Researcher: The binder covers an exposed strand edge, with its neighbouring helices and loops, on KdsC, the 3-deoxy-D-manno-octulosonate 8-phosphate phosphatase.

The target's sequence is MSVNDLPADIHERAARVRLAVFDVDGVLTDGRLWFAEDGRELKAFYVHDGLGLKRLLANGIEVAIITSRISHLVTERMAELGVAHVYQGQEHKLACFEKLCHALKLDPTQACYTGDDLPDLPVMRQVGLSIAVANAHPWVSEHAHWRTERAGGAGAVREVCDLLLRAQGKAEAELKNYL

The starting binder, a 94-residue minibinder and our first template, is EEKRATRQYAIKIKNEEQFEEAKEAVEYAYEEFEEEEEELKKLLTLYIEEDEENGKIYFVVNFMVKDAKEFGKVARKVIKEILEVLKEIKKKAQ

This is the structural model for those sequences.
């Protein structure tokens, strides 16, 4: 679904967002875990998502990562992108989210959360805009305000970034900078 | 005033004895970075966090840095070593 065809209530929710929060595995990645025989782990990030996140930051929308796993690859990628708030090893994502909102002096209705699996639901039920990626578990999709057309690791996060920028009247100006 | 960025890592532990062990292990790991030690200590906080609703406690490693992009440049090796220590602590807590 194109961001230009958004239901009015989704547009209104997206317009309020000051903080975009993302899960990693299954959202920024396709959800596959890659293990080498020597125990090393790999992750594949999608470059279009990277630009989308940078464009959110440039337009005054904070970005945060809350993930239950710990990976130095996430540390490196988020530093490369300039993402300021990265929380790893978080088994209780809602508690983490609540602390983050308090630190930023934001109401949960000013946050967007994008997830793919059941551990994301406690946060998704509290935010002003909850988004399930196309590859999310059906139970997660059933409780989300909106569902992306693209899968995690394949542009779902970029789609969310574009949605927020369009809802806030920023998308045309961003495109114009490249024409 | 200055931009701030947070990098936080949490692992489940059983009790305060494991917290003291984890704290000591993390502190030992960053001793090999003596030239950055004093500045890193100002950025690093180690504490227990409780999830009372689920009866769980966590060892938390928190870094507060000036700029998100600087985090990867300044603390990269230190963070990598600390994450290896956290893996070992997590194994012992099982």
């Amino acid at each position: 679904m194109s961001v230009n065809d958004l239901p009015a209530d989704i547009h209104e929710r997206a317009a309020r967002v000051r903080l975009a929060v993302f899960d990693v595995d299954g959202v920024l990645t396709d959800g596959r875990l890659w293990f080498a025989e020597d125990g090393r782990e790999l992750k594949a990030f999608y470059v279009h998502d990277g630009l989308g996140l940078k464009r959110l930051l440039a337009n005054g929308i904070e970005v945060a990562i809350i993930t239950s796993r710990i990976s130095h690859l996430v540390t490196e990628r988020m530093a490369e992108l300039g993402v300021a708030h990265v929380y790893q090893g978080q088994e209780h994502k809602l508690a983490c989210f609540e602390k983050l909102c308090h630190a930023l002096k934001l109401d949960p209705t000013q946050a967007c959360y994008t997830g793919d699996d059941l551990p994301d639901l406690p946060v998704m039920r509290q935010v002003g805009l909850s988004i399930a990626v196309a590859n999310a578990h059906p139970w997660v999709s059933e409780h989300a305000h909106w569902r992306t057309e693209r899968a995690g690791g394949a542009g779902a996060v970029r789609e969310v970034c574009d949605l927020l920028l369009r809802a806030q009247g920023k998308a045309e100006a961003e495109l114009k900078n490249y024409l | 005033e200055e931009k701030r960025a947070t990098r936080q890592y949490a692992i489940k532990i059983k009790n305060e004895e494991q917290f003291e062990e984890a704290k000591e292990a993390v502190e030992y790991a960053y001793e090999e970075f003596e030239e950055e030690e004093e500045e890193l200590k100002k950025l690093l906080t180690l504490y227990i966090e409780e999830d009372e609703e689920n009866g769980k406690i966590y060892f938390v490693v928190n870094f507060m840095v000036k700029d998100a992009k600087e985090f990867g440049k300044v603390a990269r090796k230190v963070i990598k070593e600390i994450l290896e220590v956290l893996k070992e602590i997590k194994k012992k807590a099982q």

Modeller: The structures and the effect of every sequence change are computed, not measured. The binder's first strand pairs with the target's backbone from Ala84 to Gln88. Its third helix lies against target Ile70, His72 and Glu76, and its other strands reach target Glu91 and Lys99.

Researcher: Take Ala10Ser/Asn54Gly/Lys56Glu/Val85Phe. Binder Ala10 pairs with target Gln88, Asn54 grazes target His92, Lys56 salt-bridges target Glu91, and Val85 has no steady partner. Is this worth keeping?

Modeller: No, predicted binding declines sharply, and no reliable pose emerges. Putting an acid beside target Glu91 may contribute, but the four edits cannot be separated.

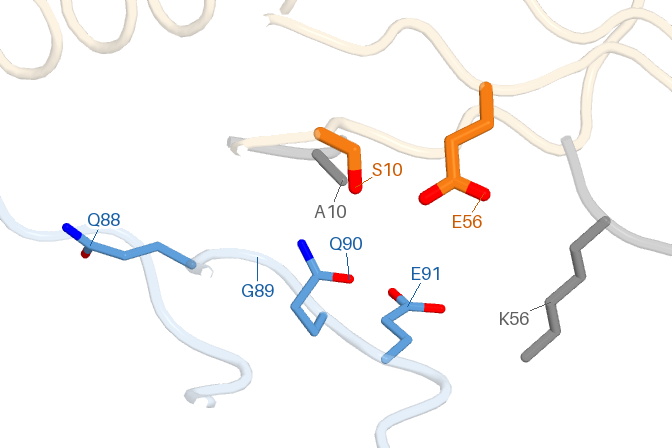
Ala10Ser and Lys56Glu overlaid on the template's pose near target Gln88 and Glu91, with old side chains gray, new ones orange and target residues blue. Each close-up shows one of several predicted models, with close polar atoms joined by dashes; the text follows the consensus of the predictions, so the two can differ.

Researcher: In Ala5Val/Asn54Leu/Lys56Arg/Ala68Thr, binder Ala5 starts against target Ala84, and Ala68 against target Gly82 and Ala84. What happens to the strength of the complex?

Modeller: Nothing notable is predicted, so the template stays. Binder Arg56 keeps the salt bridge and Leu54 meets target His92, while Thr68 retains only target Gly82. These changes may simply offset one another.

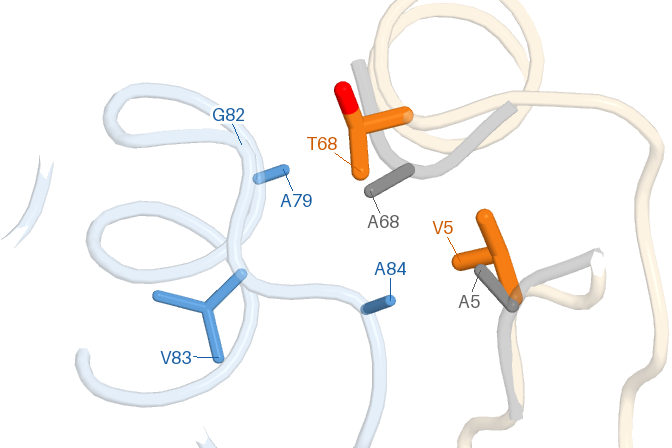
Ala68Thr and Ala5Val beside target Gly82 and Ala84.

Researcher: Binder Gln8 pairs with target Val86 and Gln88 and hydrogen-bonds to target Gln90. Binder Ile11 touches target Ile70, Glu49 bridges to target Lys99, and Ile79 skims target Thr75. What does Gln8Met/Ile11Lys/Glu49Gln/Ile79Glu do to affinity?

Modeller: It lowers predicted affinity greatly, leaving the placement uncertain. Two hydrophobic side chains become charged and two polar interactions are put at risk, so several causes are plausible.

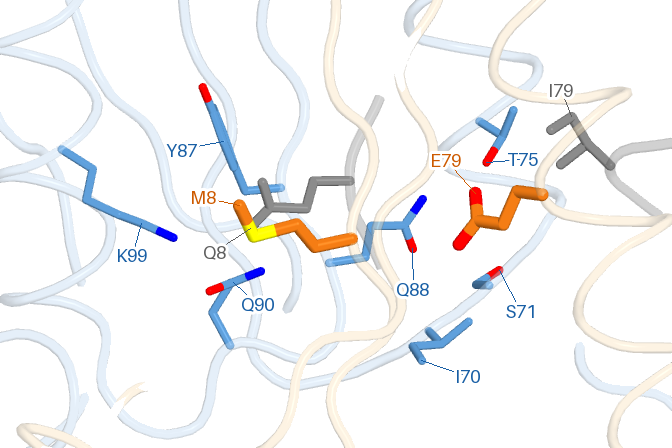
Gln8Met and Ile79Glu overlaid on the template's pose near target Thr75, Tyr87 and Gln90.

Researcher: Binder Arg7 hydrogen-bonds to the backbone of target Val83 and Ala84. Binder Tyr9 rests on target Ile70 and Gln88 and bonds to target Thr75. Does Ala5Ile/Arg7Met/Tyr9His/Asn54Leu leave binding unchanged?

Modeller: No, modelled binding drops steeply, without a dependable pose. Histidine may be too short to replace tyrosine's reach, though that edit is not isolated.

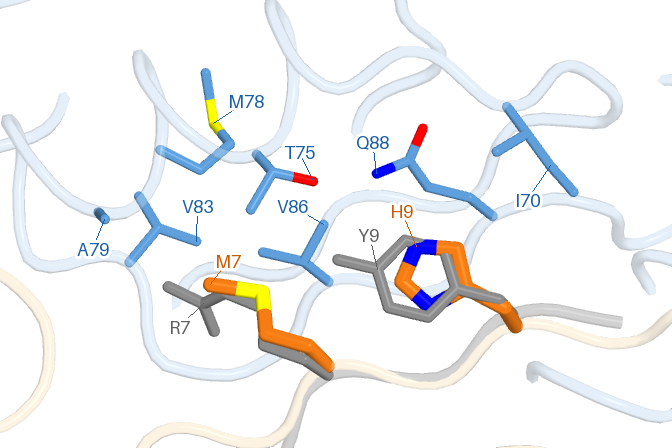
Arg7Met and Tyr9His near target Ile70, Thr75 and Val86.

Researcher: Binder Asp51 only brushes target His92, and Lys80 lies against that same target residue's counterpart on the helical side, His72. Would Asp51Glu/Lys80Arg be worth adopting?

Modeller: Yes, predicted binding improves, and this becomes the template. Binder Glu51 takes over the bridge to target Lys99 from Glu49. Binder Arg80 hydrogen-bonds to target His72 and bridges to target Glu76. Longer reach probably helps, though either edit could be responsible. Elsewhere, binder Lys3 gains a bridge to target Glu62.

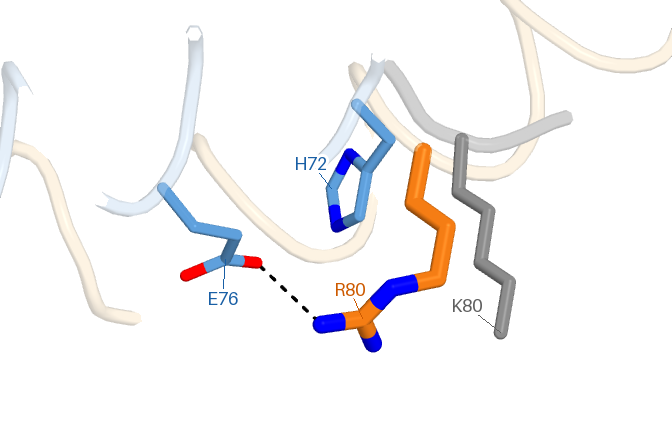
Lys80Arg beside target His72 and Glu76.

Researcher: Binder Thr6 pairs with target Ala84 and Val86 and touches target Tyr87, while binder Ile82 has no regular contact. How does Ala5Pro/Thr6Ile/Arg7Met/Ile82Leu affect the complex?

Modeller: It is predicted to weaken it greatly. Binder Ile6 keeps only the pairing with target Val86, and Met7 loses arginine's hydrogen bonds. Proline lacks a backbone NH and suits strands poorly, so it may fray this end of the pairing.

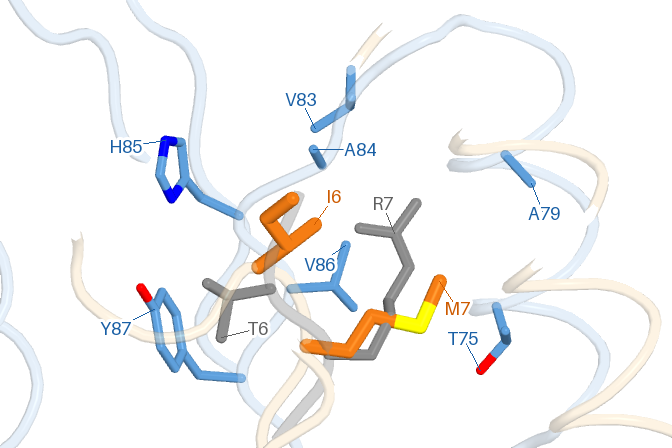
Arg7Met and Thr6Ile along target Ala84, Val86 and Tyr87.

Researcher: Arg7Lys/Arg80Glu replaces the binder arginines that engage the target's Val83–Ala84 backbone and its His72 and Glu76. What happens to affinity?

Modeller: Computed affinity falls a long way. Binder Lys7 bonds only to target Val83, and Glu80 puts a negative charge near target Glu76. Repulsion is a likely contributor.

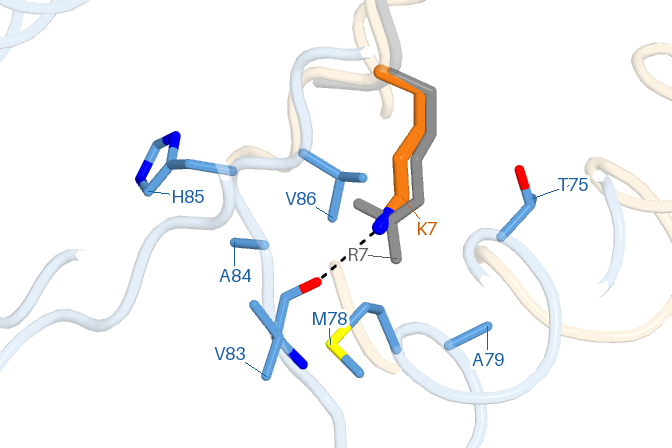
Arg7Lys near target Val83, Ala84 and Val86.

Researcher: Binder Ala5 sits on target Ala84, and Glu51 bridges to target Lys99. Is binding the same with Ala5Glu/Glu51Gln?

Modeller: No, it is predicted to be far weaker, with no trustworthy pose. Glutamine cannot form that salt bridge, and an acid may suit the small nonpolar contact poorly.

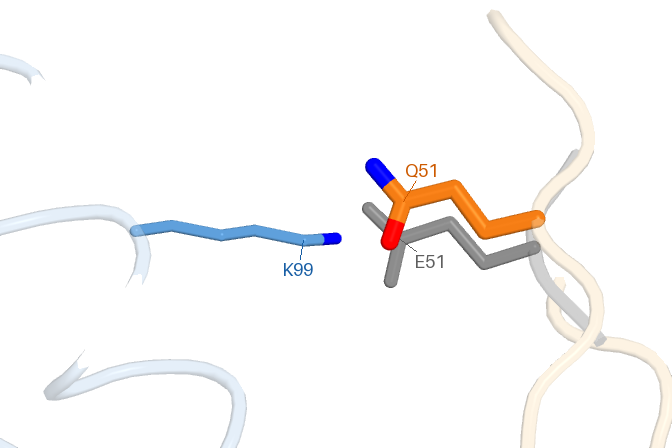
Glu51Gln near target Lys99.

Researcher: Gln8Tyr/Glu53Ser/Tyr58Thr/Arg80Asn again alters binder Gln8 and Arg80. Binder Glu53 touches target His92, and Tyr58 hydrogen-bonds to target Glu91 and His92. Should it be kept?

Modeller: No, predicted binding declines heavily and the pose is unresolved. Three contacting side chains shorten and a fourth becomes a bulky ring, so no single cause stands out.

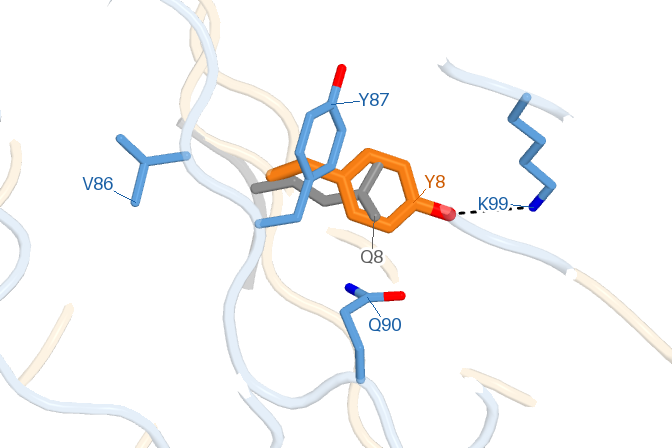
Gln8Tyr near target Tyr87 and Gln90.

Researcher: Binder Ala10 pairs with target Gln88, and Leu83 leans on target His72. What does Ala10Ile/Leu83Lys do to the complex's strength?

Modeller: It weakens the modelled complex severely, and no convincing pose remains. Isoleucine could crowd the strand pairing, or lysine could spoil a hydrophobic contact.

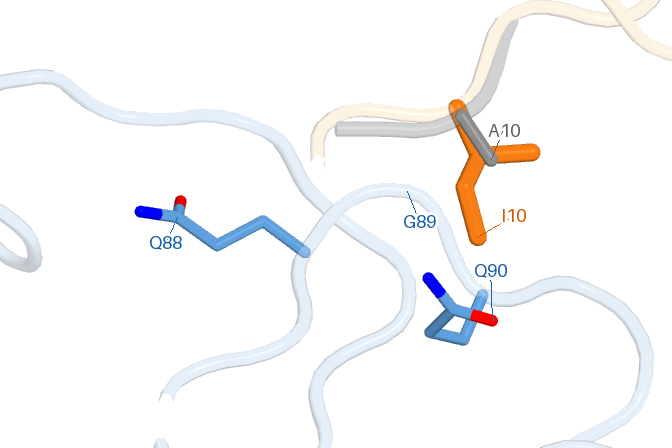
Ala10Ile overlaid on the template's pose near target Gln88, Gly89 and Gln90.

Researcher: Ala10Arg/Lys12Asn/Glu51Gln/Arg80His changes binder Ala10 and three residues that bridge to the target: Lys12 to Glu91, Glu51 to Lys99 and Arg80 to Glu76. How does affinity respond?

Modeller: Predicted affinity is much lower. Binder Arg10 keeps the backbone pairing and His80 still bonds to target His72, but all three salt bridges disappear, which probably explains much of the loss.

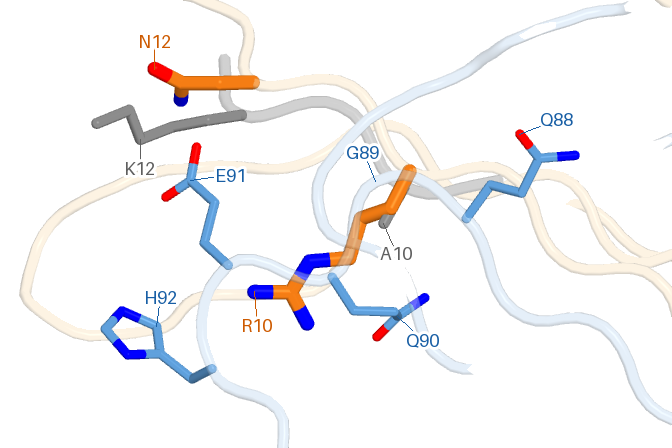
Ala10Arg and Lys12Asn near target Gln88, Gln90 and Glu91.

Researcher: Binder Arg7 holds the target's backbone, and Lys12 its Glu91. Does Arg7Lys/Lys12Pro leave binding as it is?

Modeller: No, expected binding goes far down. Binder Lys7 keeps the bonds to both target Val83 and Ala84, but Pro12 loses the bridge and binder Tyr9 leaves target Ile70. That casts suspicion on the proline without clearing the lysine.

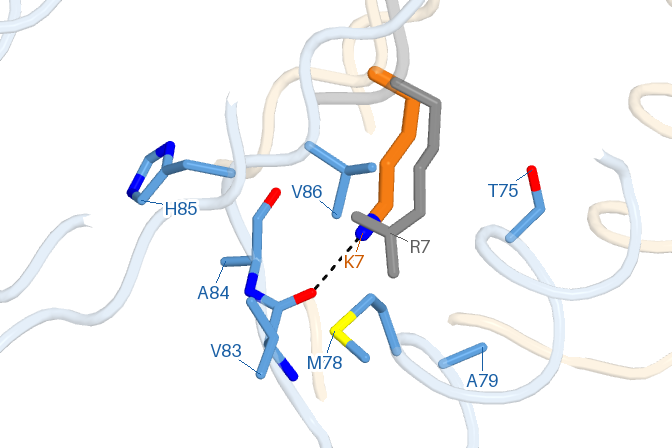
Arg7Lys beside target Val83, Ala84 and Val86.

Researcher: Binder Lys3 bridges to target Glu62, and Gln8 bonds to target Gln90. Would Lys3Glu/Gln8Val be worth having?

Modeller: No, predicted binding suffers badly. Binder Glu3 faces a like charge, and Val8 keeps the strand pairing but cannot bond to target Gln90. Backbone pairing alone seems insufficient.

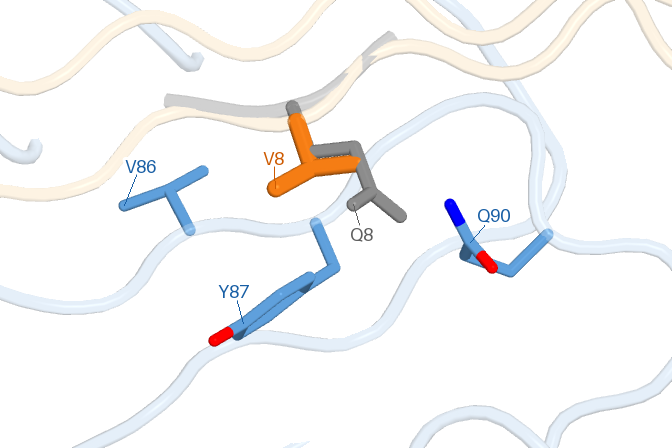
Gln8Val near target Val86, Tyr87 and Gln90.

Researcher: Binder Thr6 lies against target Tyr87, and Glu53 against target His92. What does Thr6His/Glu53Ile do to the complex?

Modeller: It strengthens it in the prediction, giving a new template. Binder His6 preserves the pairing and adds a hydrogen bond to target Tyr87. Binder Ile53 offers target His92 a nonpolar surface and removes an acid near target Glu91. Either could help.

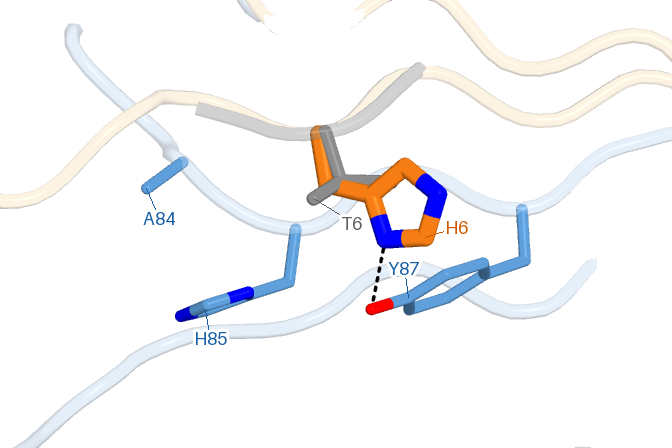
Thr6His beside target Ala84, His85 and Tyr87.

Researcher: Gln8Phe/Ile53Lys replaces the binder's partners for target Gln90 and His92. What is the effect on affinity?

Modeller: Predicted affinity drops markedly, with no secure pose. Phenylalanine cannot make glutamine's side-chain hydrogen bond, though the lysine may also be at fault.

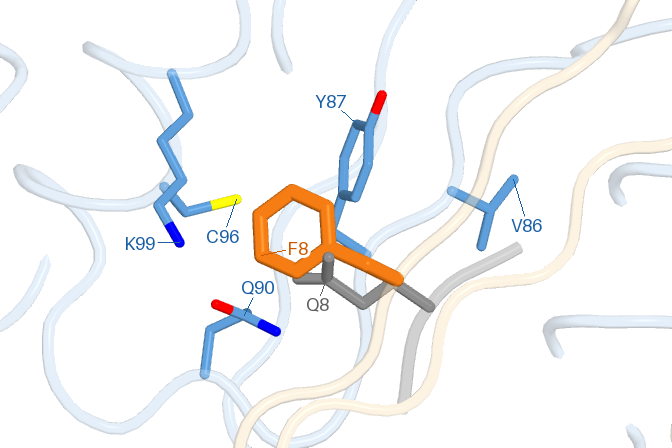
Gln8Phe near target Tyr87, Gln90 and Lys99.

Researcher: Binder Lys3 meets target Glu62, while binder Glu84 has no lasting contact. Is binding unchanged by Lys3Arg/Glu84Asp?

Modeller: Yes, predicted binding is about the same, and the template stays. Binder Arg3 keeps the bridge and adds a bond to the backbone of target Gly82, apparently with little net benefit.

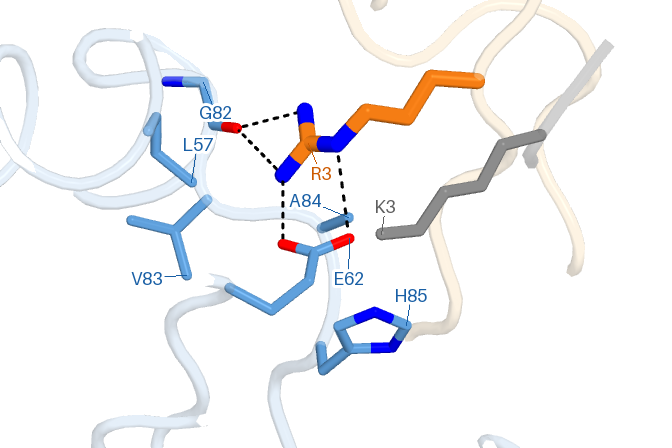
Lys3Arg near target Glu62 and Gly82.

Researcher: In Lys3Arg/Arg7Met/Ala10Ser/Leu83Val, the old binder residues contact target Glu62, the Val83–Ala84 backbone, Gln88 and His72, respectively. Is this one to keep?

Modeller: Yes, predicted binding improves, and it becomes the template. Binder Arg3 again reaches target Gly82, Ser10 keeps the pairing and Val83 stays on target His72. Binder Met7 gives up arginine's bonds, and Arg80 loses its bond to target His72. Meanwhile binder Ile11 meets target Ile70, Phe71 meets target Val86, and Ala75 makes a backbone bond to target His72. The helix may settle more closely, but no edit can claim the credit. Arg7Met and Ala10Ser both appeared in much weaker predictions, so their context matters.

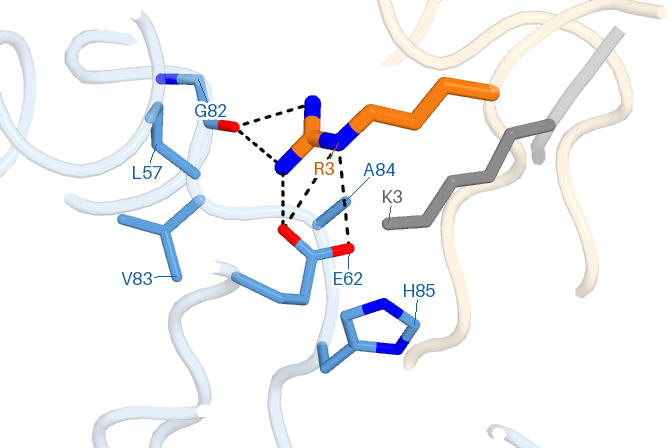
Lys3Arg beside target Glu62, Gly82 and Ala84.

Researcher: Binder Ala75 has that bond to target His72, and binder Lys87 just brushes target Ile70. How does Ala75Asn/Lys87Asn change the complex's strength?

Modeller: Nothing notable is predicted, so neither edit is kept. Binder Asn75 contacts target Thr75 and bonds to target Glu76 instead, probably an even trade.

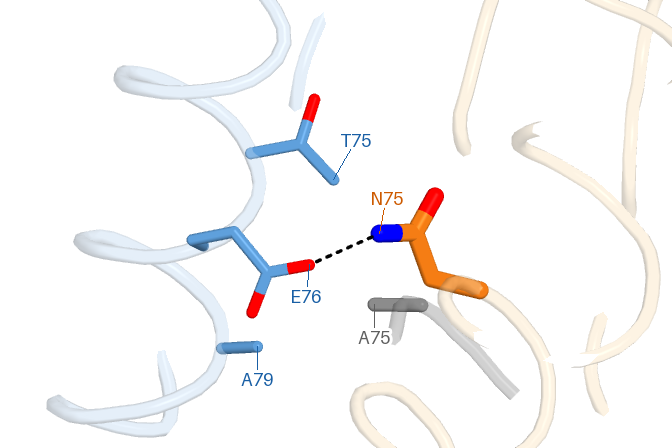
Ala75Asn near target Thr75, Glu76 and Ala79.

Researcher: Which design is best overall?

Modeller: The template carrying Lys3Arg/Thr6His/Arg7Met/Ala10Ser/Asp51Glu/Glu53Ile/Lys80Arg/Leu83Val. It is predicted to bind far better than the start, with a confidently modelled interface.

Its sequence is EERRAHMQYSIKIKNEEQFEEAKEAVEYAYEEFEEEEEELKKLLTLYIEEEEINGKIYFVVNFMVKDAKEFGKVARKVIREIVEVLKEIKKKAQ

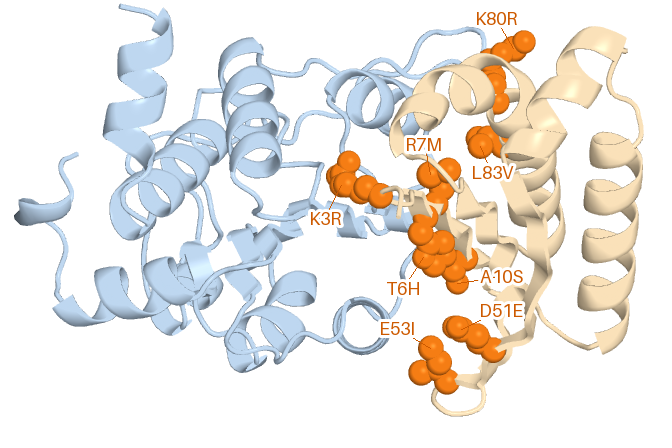
The whole final complex, with the target pale blue, the binder pale orange and side chains that differ from the start as orange spheres.

Researcher: What does this target want from a binder?

Modeller: The predictions favor an intact strand pairing with target Ala84, Val86 and Gln88 through binder positions 6, 8 and 10. They favor histidine at 6 for target Tyr87, glutamine at 8 for target Gln90, and a small residue at 10. Around that strand, they favor positive side chains at binder 3 and 12 for target Glu62 and Glu91, glutamate at 51 for target Lys99, and arginine at 80 beside target His72 and Glu76.

The best model also uses binder Tyr9 and Ile11 against target Ile70, Ile53 and Tyr58 against target His92, and hydrophobic Phe71 and Val83 on the helix. The predictions argue against prolines in the binder's first strand, acids facing the target's glutamates, charges at hydrophobic contacts, and replacing binder Gln8. Since every step combines edits, each preference remains an inference.